Shaping a nanobody against peptidyl-tRNA hydrolase

The target is peptidyl-tRNA hydrolase: MEREIVQYHIVNSDLIKAYNVPSSKMSVQIGHGCTIIAVEYGHTNLFKEWYGERGNKQKKIVLRGKEKELNKLIELGAIPVYDNGINHVPPGSMTEVVFPPMPKEEAPKIIKRLQIYNG

The starting nanobody is: QVQLVESGGGLVQPGGSLRLSCAASGFEFRRVAAGWFRQDPGKEREFVAALIWLDGDTAYADSVKGRFTISRDNAKNTLYLQMNNPKPEDTAVYYCARIRFPRRDNYLSNVKYWGQGTQVTVSS

This is the structural model for those sequences.
């Protein structure tokens, strides 16, 4: 019996478009999200399973969404990641939201309609 | 808008039992960390129990382990605290809370939303 456990990241497409944020900077923001989840959720059973139990290999899916969609996802359990170092982006801008690892079937409906972030 | 509404408080005898309930709107308990805190007059609120994320991991303060049980009913979006074998020192106002991060050592500083509280009084 195999279930897929995924850490979802949803980058802020409004911010990327408005300020032409390069993928290299967004990669750092995704890294911040990974760190937050590991520190704050690393003791949970789903995180441990996703991390290396039952053949899991820390699968991540990175999507893009508008800021309005990201705000809805926060109320569904996503954690916001804020910038404090991207040039010409306002300080404290929300660069992405990240979920703790979850079974793929538990993902909110909103994120199943979002497109992959290709850089 | 987020609301947390506690109920079920009251007077209970030592060695008896009482179940507190917390109904939520504006978010789902199963998708967040949430828990119970309590407060004596003039003191800081203290952590009692937490229920964490989709898989239902739990955490308890040492003073209540083995006596209190936290649980939730996802269909009713309700969090519970079952208080068995209460002692006079368990007398307090009990608060339901949504927690930002489930790290045990920071529960109080990580509360995002508080309920209004329900009084529990343990008397002989």
């Amino acid at each position: 019996m195999e279930r897929e456990i995924v850490q979802y990241h949803i980058v802020n497409s409004d911010l990327i478009k408005a300020y032409n944020v390069p993928s290299s900077k967004m990669s750092v923001q995704i890294g911040h999200g990974c760190t937050i989840i590991a520190v704050e959720y690393g003791h949970t059973n789903l995180f441990k399973e996703w991390y290396g139990e039952r053949g899991n290999k820390q699968k991540k899916i990175v999507l893009r969404g508008k800021e309005k969609e990201l705000n809805k996802l926060i109320e569904l359990g996503a954690i916001p990641v804020y910038d404090n170092g991207i040039n010409h982006v306002p300080p404290g801008s929300m660069t992405e939201v990240v979920f703790p690892p979850m079974p793929k079937e538990e993902a909110p409906k909103i994120i199943k309609r979002l497109q992959i972030y290709n850089g | 808008q987020v609301q947390l509404v506690e109920s079920g408080g009251g007077l209970v005898q030592p060695g008896g039992s009482l179940r507190l309930s917390c109904a939520a709107s504006g978010f789902e308990f199963r998708r967040v960390a949430a828990g119970w805190f309590r407060q004596d007059p003039g003191k800081e609120r203290e952590f009692v129990a937490a229920l964490i994320w989709l898989d239902g991991d739990t955490a308890y303060a040492d003073s209540v382990k083995g006596r209190f049980t936290i649980s939730r009913d996802n269909a009713k979006n309700t969090l519970y605290l079952q208080m068995n074998n209460p002692k006079p020192e368990d007398t307090a106002v009990y608060y339901c809370a949504r927690i930002r991060f489930p790290r045990r050592d920071n529960y109080l500083s990580n509360v995002k939303y508080w309920g209004q509280g329900t009084q529990v009084t343990v008397s002989s």

The site spans the target's helical residues Glu40, Tyr41, Asn45, Leu46, Glu75, Leu76 and Glu106, its strand residue Ile79, and loop residues including His43, Met102 and Pro108. Every structure and binding effect here is a prediction from modelled interfaces, not a measurement.

Numbering runs sequentially along each chain, with no antibody scheme. Edits are always to the binder, and each variant is built on and compared with the working design, the best so far.

1. What happens when CDR1 takes the edit Arg31 to Glu? The model finds binding far less likely. Arg31 rests against the target's Leu76 and Pro108 and hydrogen-bonds to its Glu106 backbone, whereas the variant has no reliable placement. Glutamate's side chain cannot donate that bond, and Glu106 probably repels it.

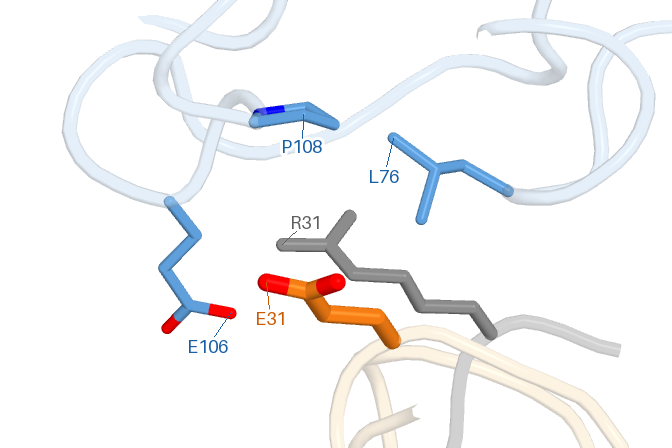
Arg31 to Glu beside target Leu76, Glu106 and Pro108, with the old side chain gray, the new orange and target residues blue. The close-ups each come from a single predicted structure, whose polar contacts are dashed; the text follows the consensus of the predictions, so the two can differ.

2. How about Gly26 to Met, Phe27 to Asn and Arg98 to Gly? This variant is far less likely to bind, by the model, which cannot place it confidently. Gly26 and Phe27 only graze the target's Glu75, but Arg98 in CDR3 forms a salt bridge with it. Losing that bridge is a plausible cause, though the edits are not separated.

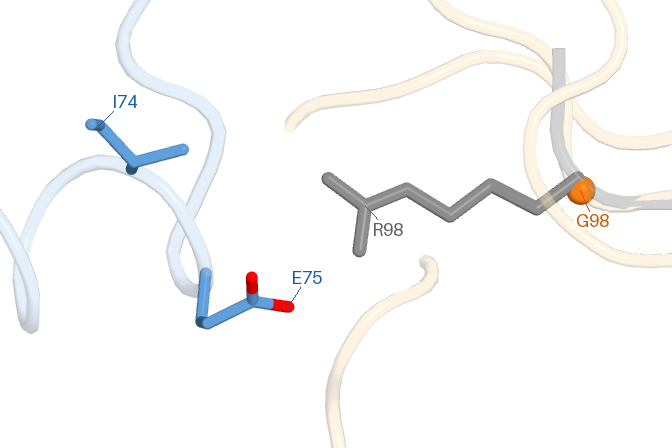
Arg98 to Gly near target Ile74 and Glu75, with the variant laid onto the earlier design's pose.

3. What does Leu54 to Lys do in CDR2? Predicted binding becomes far less likely. Leu54 lies against the target's Leu46 and Glu106, and with lysine no dependable pose emerges. Despite the nearby acid, this partly nonpolar spot may shield a charge from water without offering it a good partner.

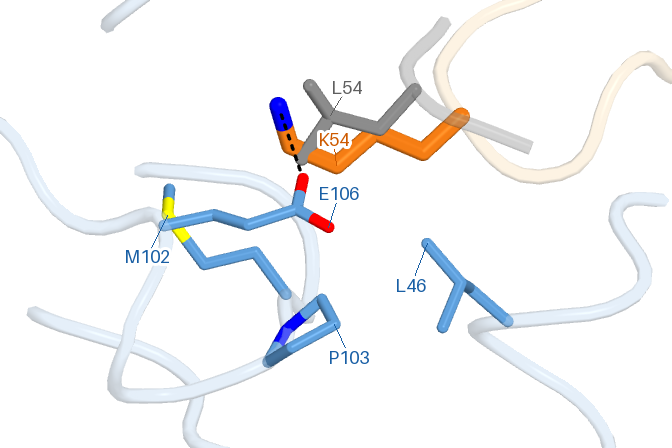
Leu54 to Lys among target Leu46, Met102, Pro103 and Glu106.

4. And Leu54 to Trp, with Arg100 to Phe and Phe101 to Arg? The model rates this less likely to bind. Trp54 keeps leucine's partners and adds the target's Met102. Phe100 reaches target Pro80, and Arg101 retains packing on target Glu40 and Ile79 while forming a salt bridge with the former. The binder's Pro102 stops packing against target His43, but these contacts hardly explain the decline.

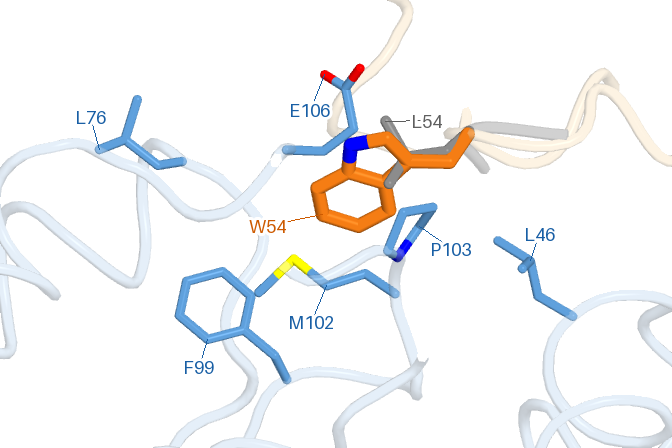
Leu54 to Trp among target Leu46, Phe99, Met102 and Glu106.

5. Where do Leu54 to Pro and Tyr113 to Trp lead? To a variant modelled as far less likely to bind, with no settled pose. Tyr113 only brushes the target's Glu75, so suspicion falls on proline, which may distort CDR2 and forfeit leucine's fit against target Leu46 and Glu106.

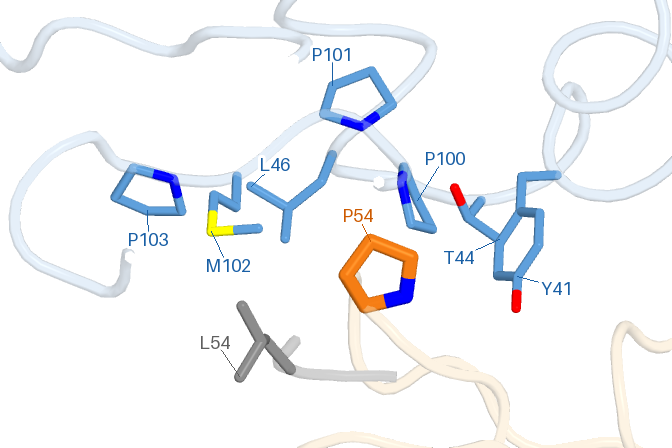
Leu54 to Pro near target Leu46 and Met102, with the variant laid onto the earlier design's pose.

6. What of Arg31 to Pro, Asp57 to Glu and Phe101 to Val? Binding is far less likely, the model predicts, and the placement is uncertain. Arg31 contacts the target's Leu76, Glu106 and Pro108, Asp57 hydrogen-bonds to its Asn45, and Phe101 covers its Glu40 and Ile79. With every CDR disturbed, no single edit can be blamed.

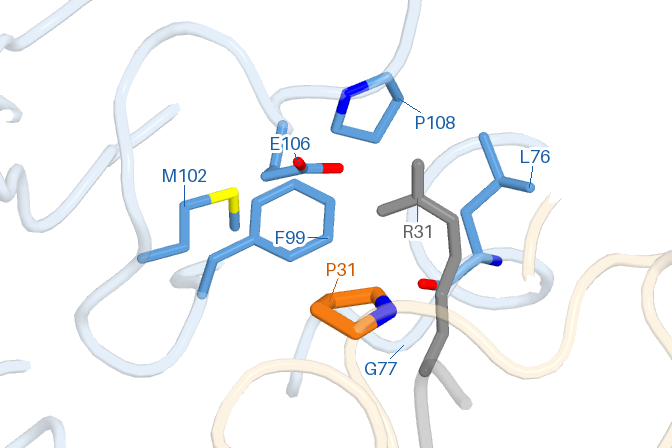
Arg31 to Pro near target Leu76, Glu106 and Pro108.

7. Does Pro102 to Leu change anything in CDR3? By the model, binding is about as likely as before, and proline stays. Pro102 nestles against the target's Glu40, Tyr41 and His43, with a backbone hydrogen bond to the last. Leucine merely skims Glu40, and the binder's Arg103 loses its salt bridge there. The contacts do not explain why this costs so little.

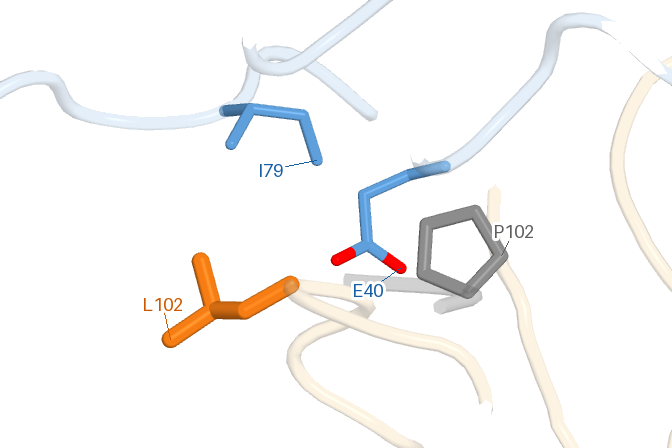
Pro102 to Leu near target Glu40 and Ile79, with the old binder laid onto the new pose.

8. What about a polar replacement, Pro102 to Gln? Again the predicted likelihood of binding hardly moves, and the working design stands. Gln102 makes no lasting contact, while the binder's Asp57 loses side-chain contact with target Asn45 and the Arg103 bridge disappears again. Proline's contacts appear dispensable.

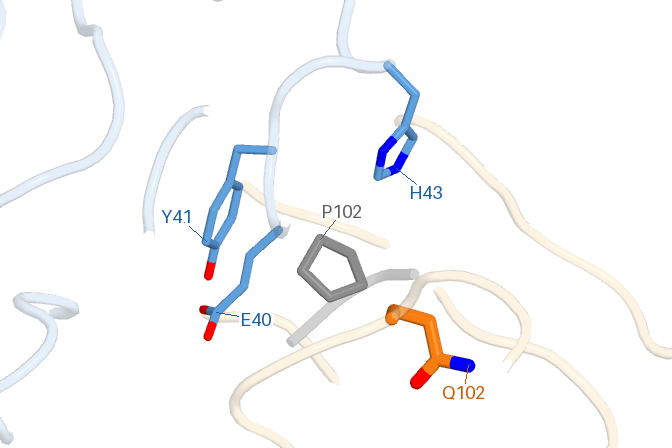
Pro102 to Gln near target Glu40, Tyr41 and His43.

9. How do Gly26 to Ser and Arg100 to Tyr fare? The model finds the variant about equally likely to bind, so neither is kept. Ser26 still only grazes the target's Glu75. Unlike the loosely engaged arginine, Tyr100 lies on target Ile79 and Pro80 and makes a backbone hydrogen bond to Tyr41. Lost packing between binder Pro102 and target His43 may offset this.

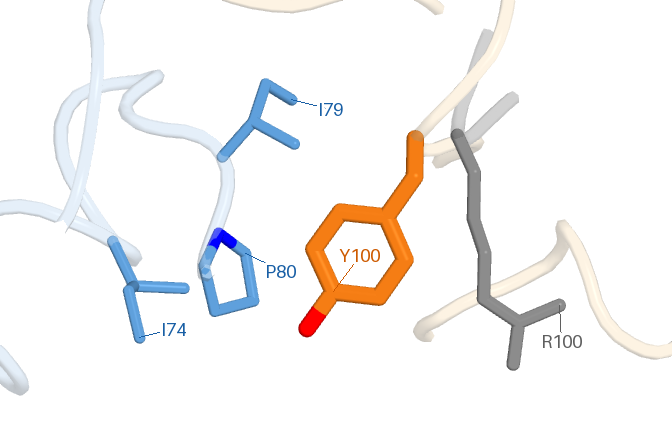
Arg100 to Tyr near target Ile74, Ile79 and Pro80.

10. What follows from Arg104 to Pro? This variant is more likely to bind, by the model, and becomes the working design. Arginine has no steady partner, whereas proline sits against the target's His43, and its ring may also steady CDR3. In CDR2, Trp53 gains packing on target Leu46, Leu54 on target Met102, and Asp55 forms a salt bridge with target Arg3.

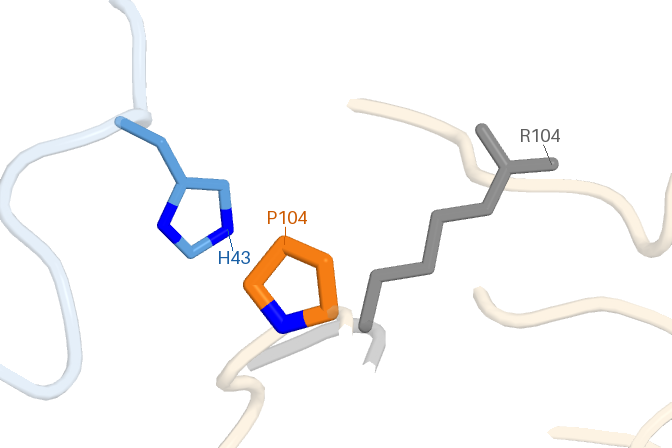
Arg104 to Pro beside target His43.

11. Now what do Arg31 to Tyr, Ala33 to Asn and Ser109 to Lys bring? The model judges binding more likely, and all three carry forward. Tyr31 preserves arginine's contacts with the target's Leu76, Pro108 and Glu106 backbone, suggesting positive charge is unnecessary here. Asn33 hydrogen-bonds to target Tyr41, which alanine's side chain cannot do, and binder Arg98 engages target Glu75 more fully. Position 109 stays unengaged. The credit belongs to the set.

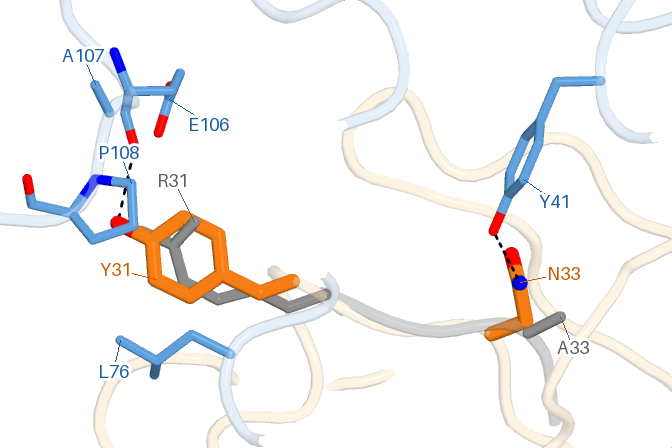
Arg31 to Tyr and Ala33 to Asn with target Tyr41, Leu76, Glu106 and Pro108.

12. How does CDR2 take Leu54 to Tyr with Asp57 to Asn? Modelled binding turns far less likely, and no trustworthy pose remains. Leu54 fits against the target's Met102 and Glu106, while Asp57 hydrogen-bonds to its Asn45. A polar ring might fit poorly, or the amide might alter the bonding.

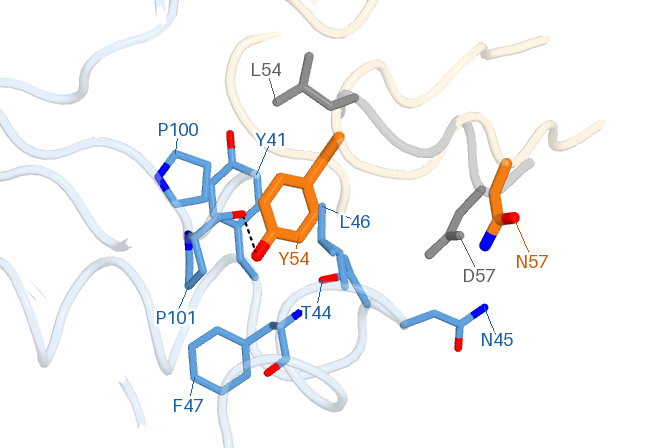
Leu54 to Tyr and Asp57 to Asn near target Thr44, Asn45 and Leu46.

13. What comes of Arg100 to Lys, Phe101 to Tyr and Arg103 to Val? The variant is computed to be far less likely to bind. Position 100 stays marginal, Tyr101 keeps the target's Glu40 and Ile79 but loses Ile36, and short Val103 scarcely reaches Glu40, where arginine lies close. Packing by binder Trp53 and Arg98 also thins, suggesting a wider loosening.

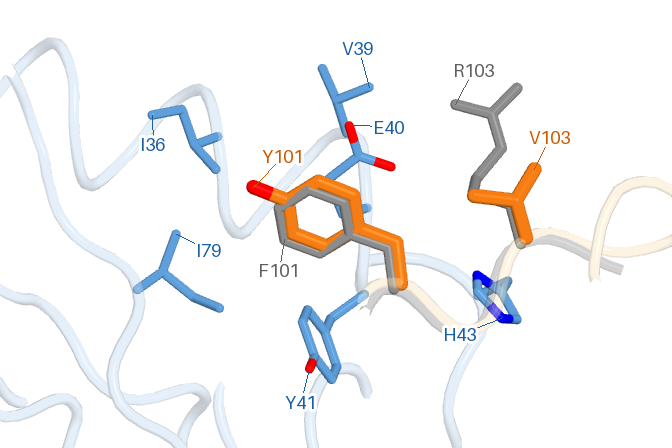
Phe101 to Tyr and Arg103 to Val near target Ile36, Glu40 and Ile79.

14. And Val32 to Thr with Arg98 to Leu? The pair makes binding less likely in the model. Val32 has little contact to lose, but Arg98 bridges to the target's Glu75 and hydrogen-bonds to the backbone there and at Ile74. Leucine can do neither, and binder Lys112 and Tyr113 lose their bonds to Glu75 too. As in variant 2, this acidic patch seems to favor arginine.

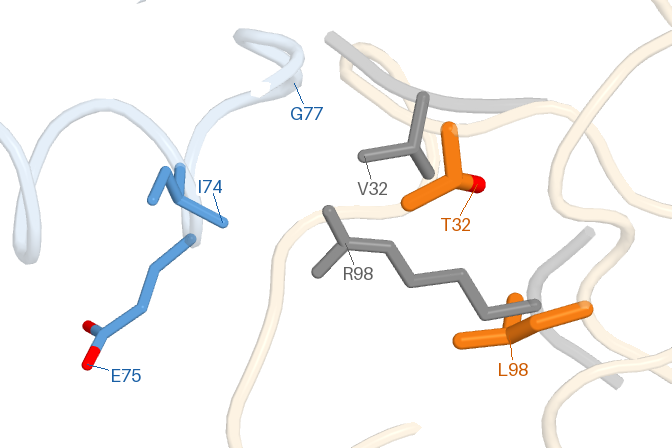
Arg98 to Leu and Val32 to Thr near target Ile74, Glu75 and Gly77.

15. What is the effect of Trp53 to Gly with Tyr107 to Trp? Binding is predicted to be more likely, and both edits join the working design. Glycine gives up tryptophan's broad contact with the target's Tyr41, Leu46 and Phe99 through Met102, while position 107 has no steady partner either way. However, binder Ile52 now meets target Thr44, and binder Asp55 hydrogen-bonds to the target backbone at Asn45 and Leu46, leaving both Arg3 and the like-charged Glu49. Glycine may let CDR2 settle better, though neither edit is tested alone.

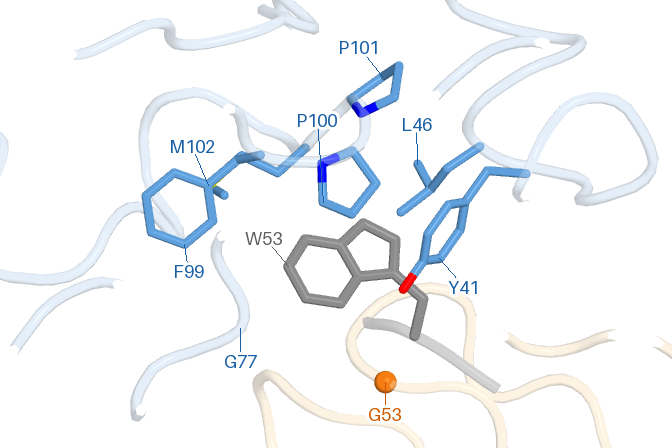
Trp53 to Gly among target Tyr41, Leu46, Phe99, Pro100 and Met102.

16. Where do Phe101 to Asn and Pro102 to Ala leave the nanobody? Less likely to bind, according to the model. Ala102 preserves proline's contacts, but Asn101 keeps only the target's Glu40, losing Tyr41 and Ile79. Binder Arg100 and Arg103 also lose their bonds to target Tyr41 and Glu40, respectively. Since position 102 tolerates other edits, the missing aromatic ring is the likelier cause.

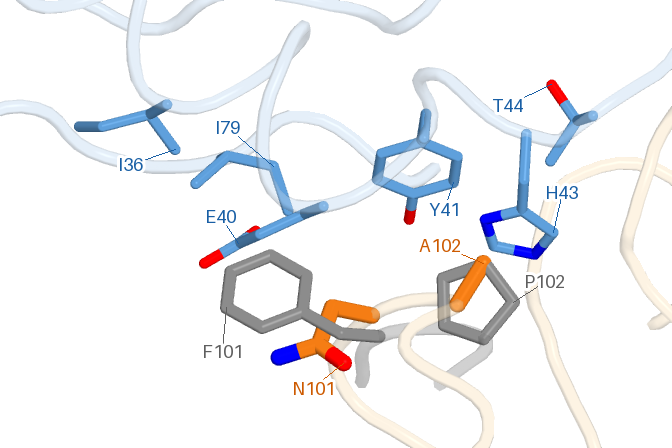
Phe101 to Asn and Pro102 to Ala near target Glu40, Tyr41, His43 and Ile79.

The best design is variant 15, modelled with a confident interface and as far more likely to bind than the start. It carries Arg31 to Tyr, Ala33 to Asn, Trp53 to Gly, Arg104 to Pro, Tyr107 to Trp and Ser109 to Lys: QVQLVESGGGLVQPGGSLRLSCAASGFEFRYVNAGWFRQDPGKEREFVAALIGLDGDTAYADSVKGRFTISRDNAKNTLYLQMNNPKPEDTAVYYCARIRFPRPDNWLKNVKYWGQGTQVTVSS

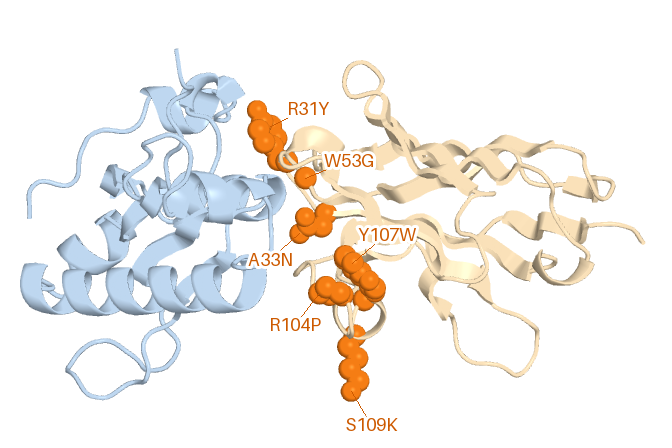
The final complex, with the target pale blue, the binder pale orange and side chains that differ from the start as orange spheres.

So what does this target want? The predictions favor arginines facing its acids: binder Arg30 at Glu106, Arg103 at Glu40 and, best supported, Arg98 at Glu75. They favor nonpolar packing from Leu54 on target Met102, Phe101 on target Tyr41 and Ile79, and Pro104 on target His43. Binder position 31 suits a side chain that both packs and donates a hydrogen bond, while small polar residues at 33, 55 and 57 bond to the target's Tyr41, Asn45 and Leu46. Binder position 102 is forgiving, and 53 needs no bulk.

The predictions most clearly disfavor glutamate at 31 and lysine at 54. On the weaker evidence of combined edits, they also discourage other replacements of Leu54, Arg98 or Phe101.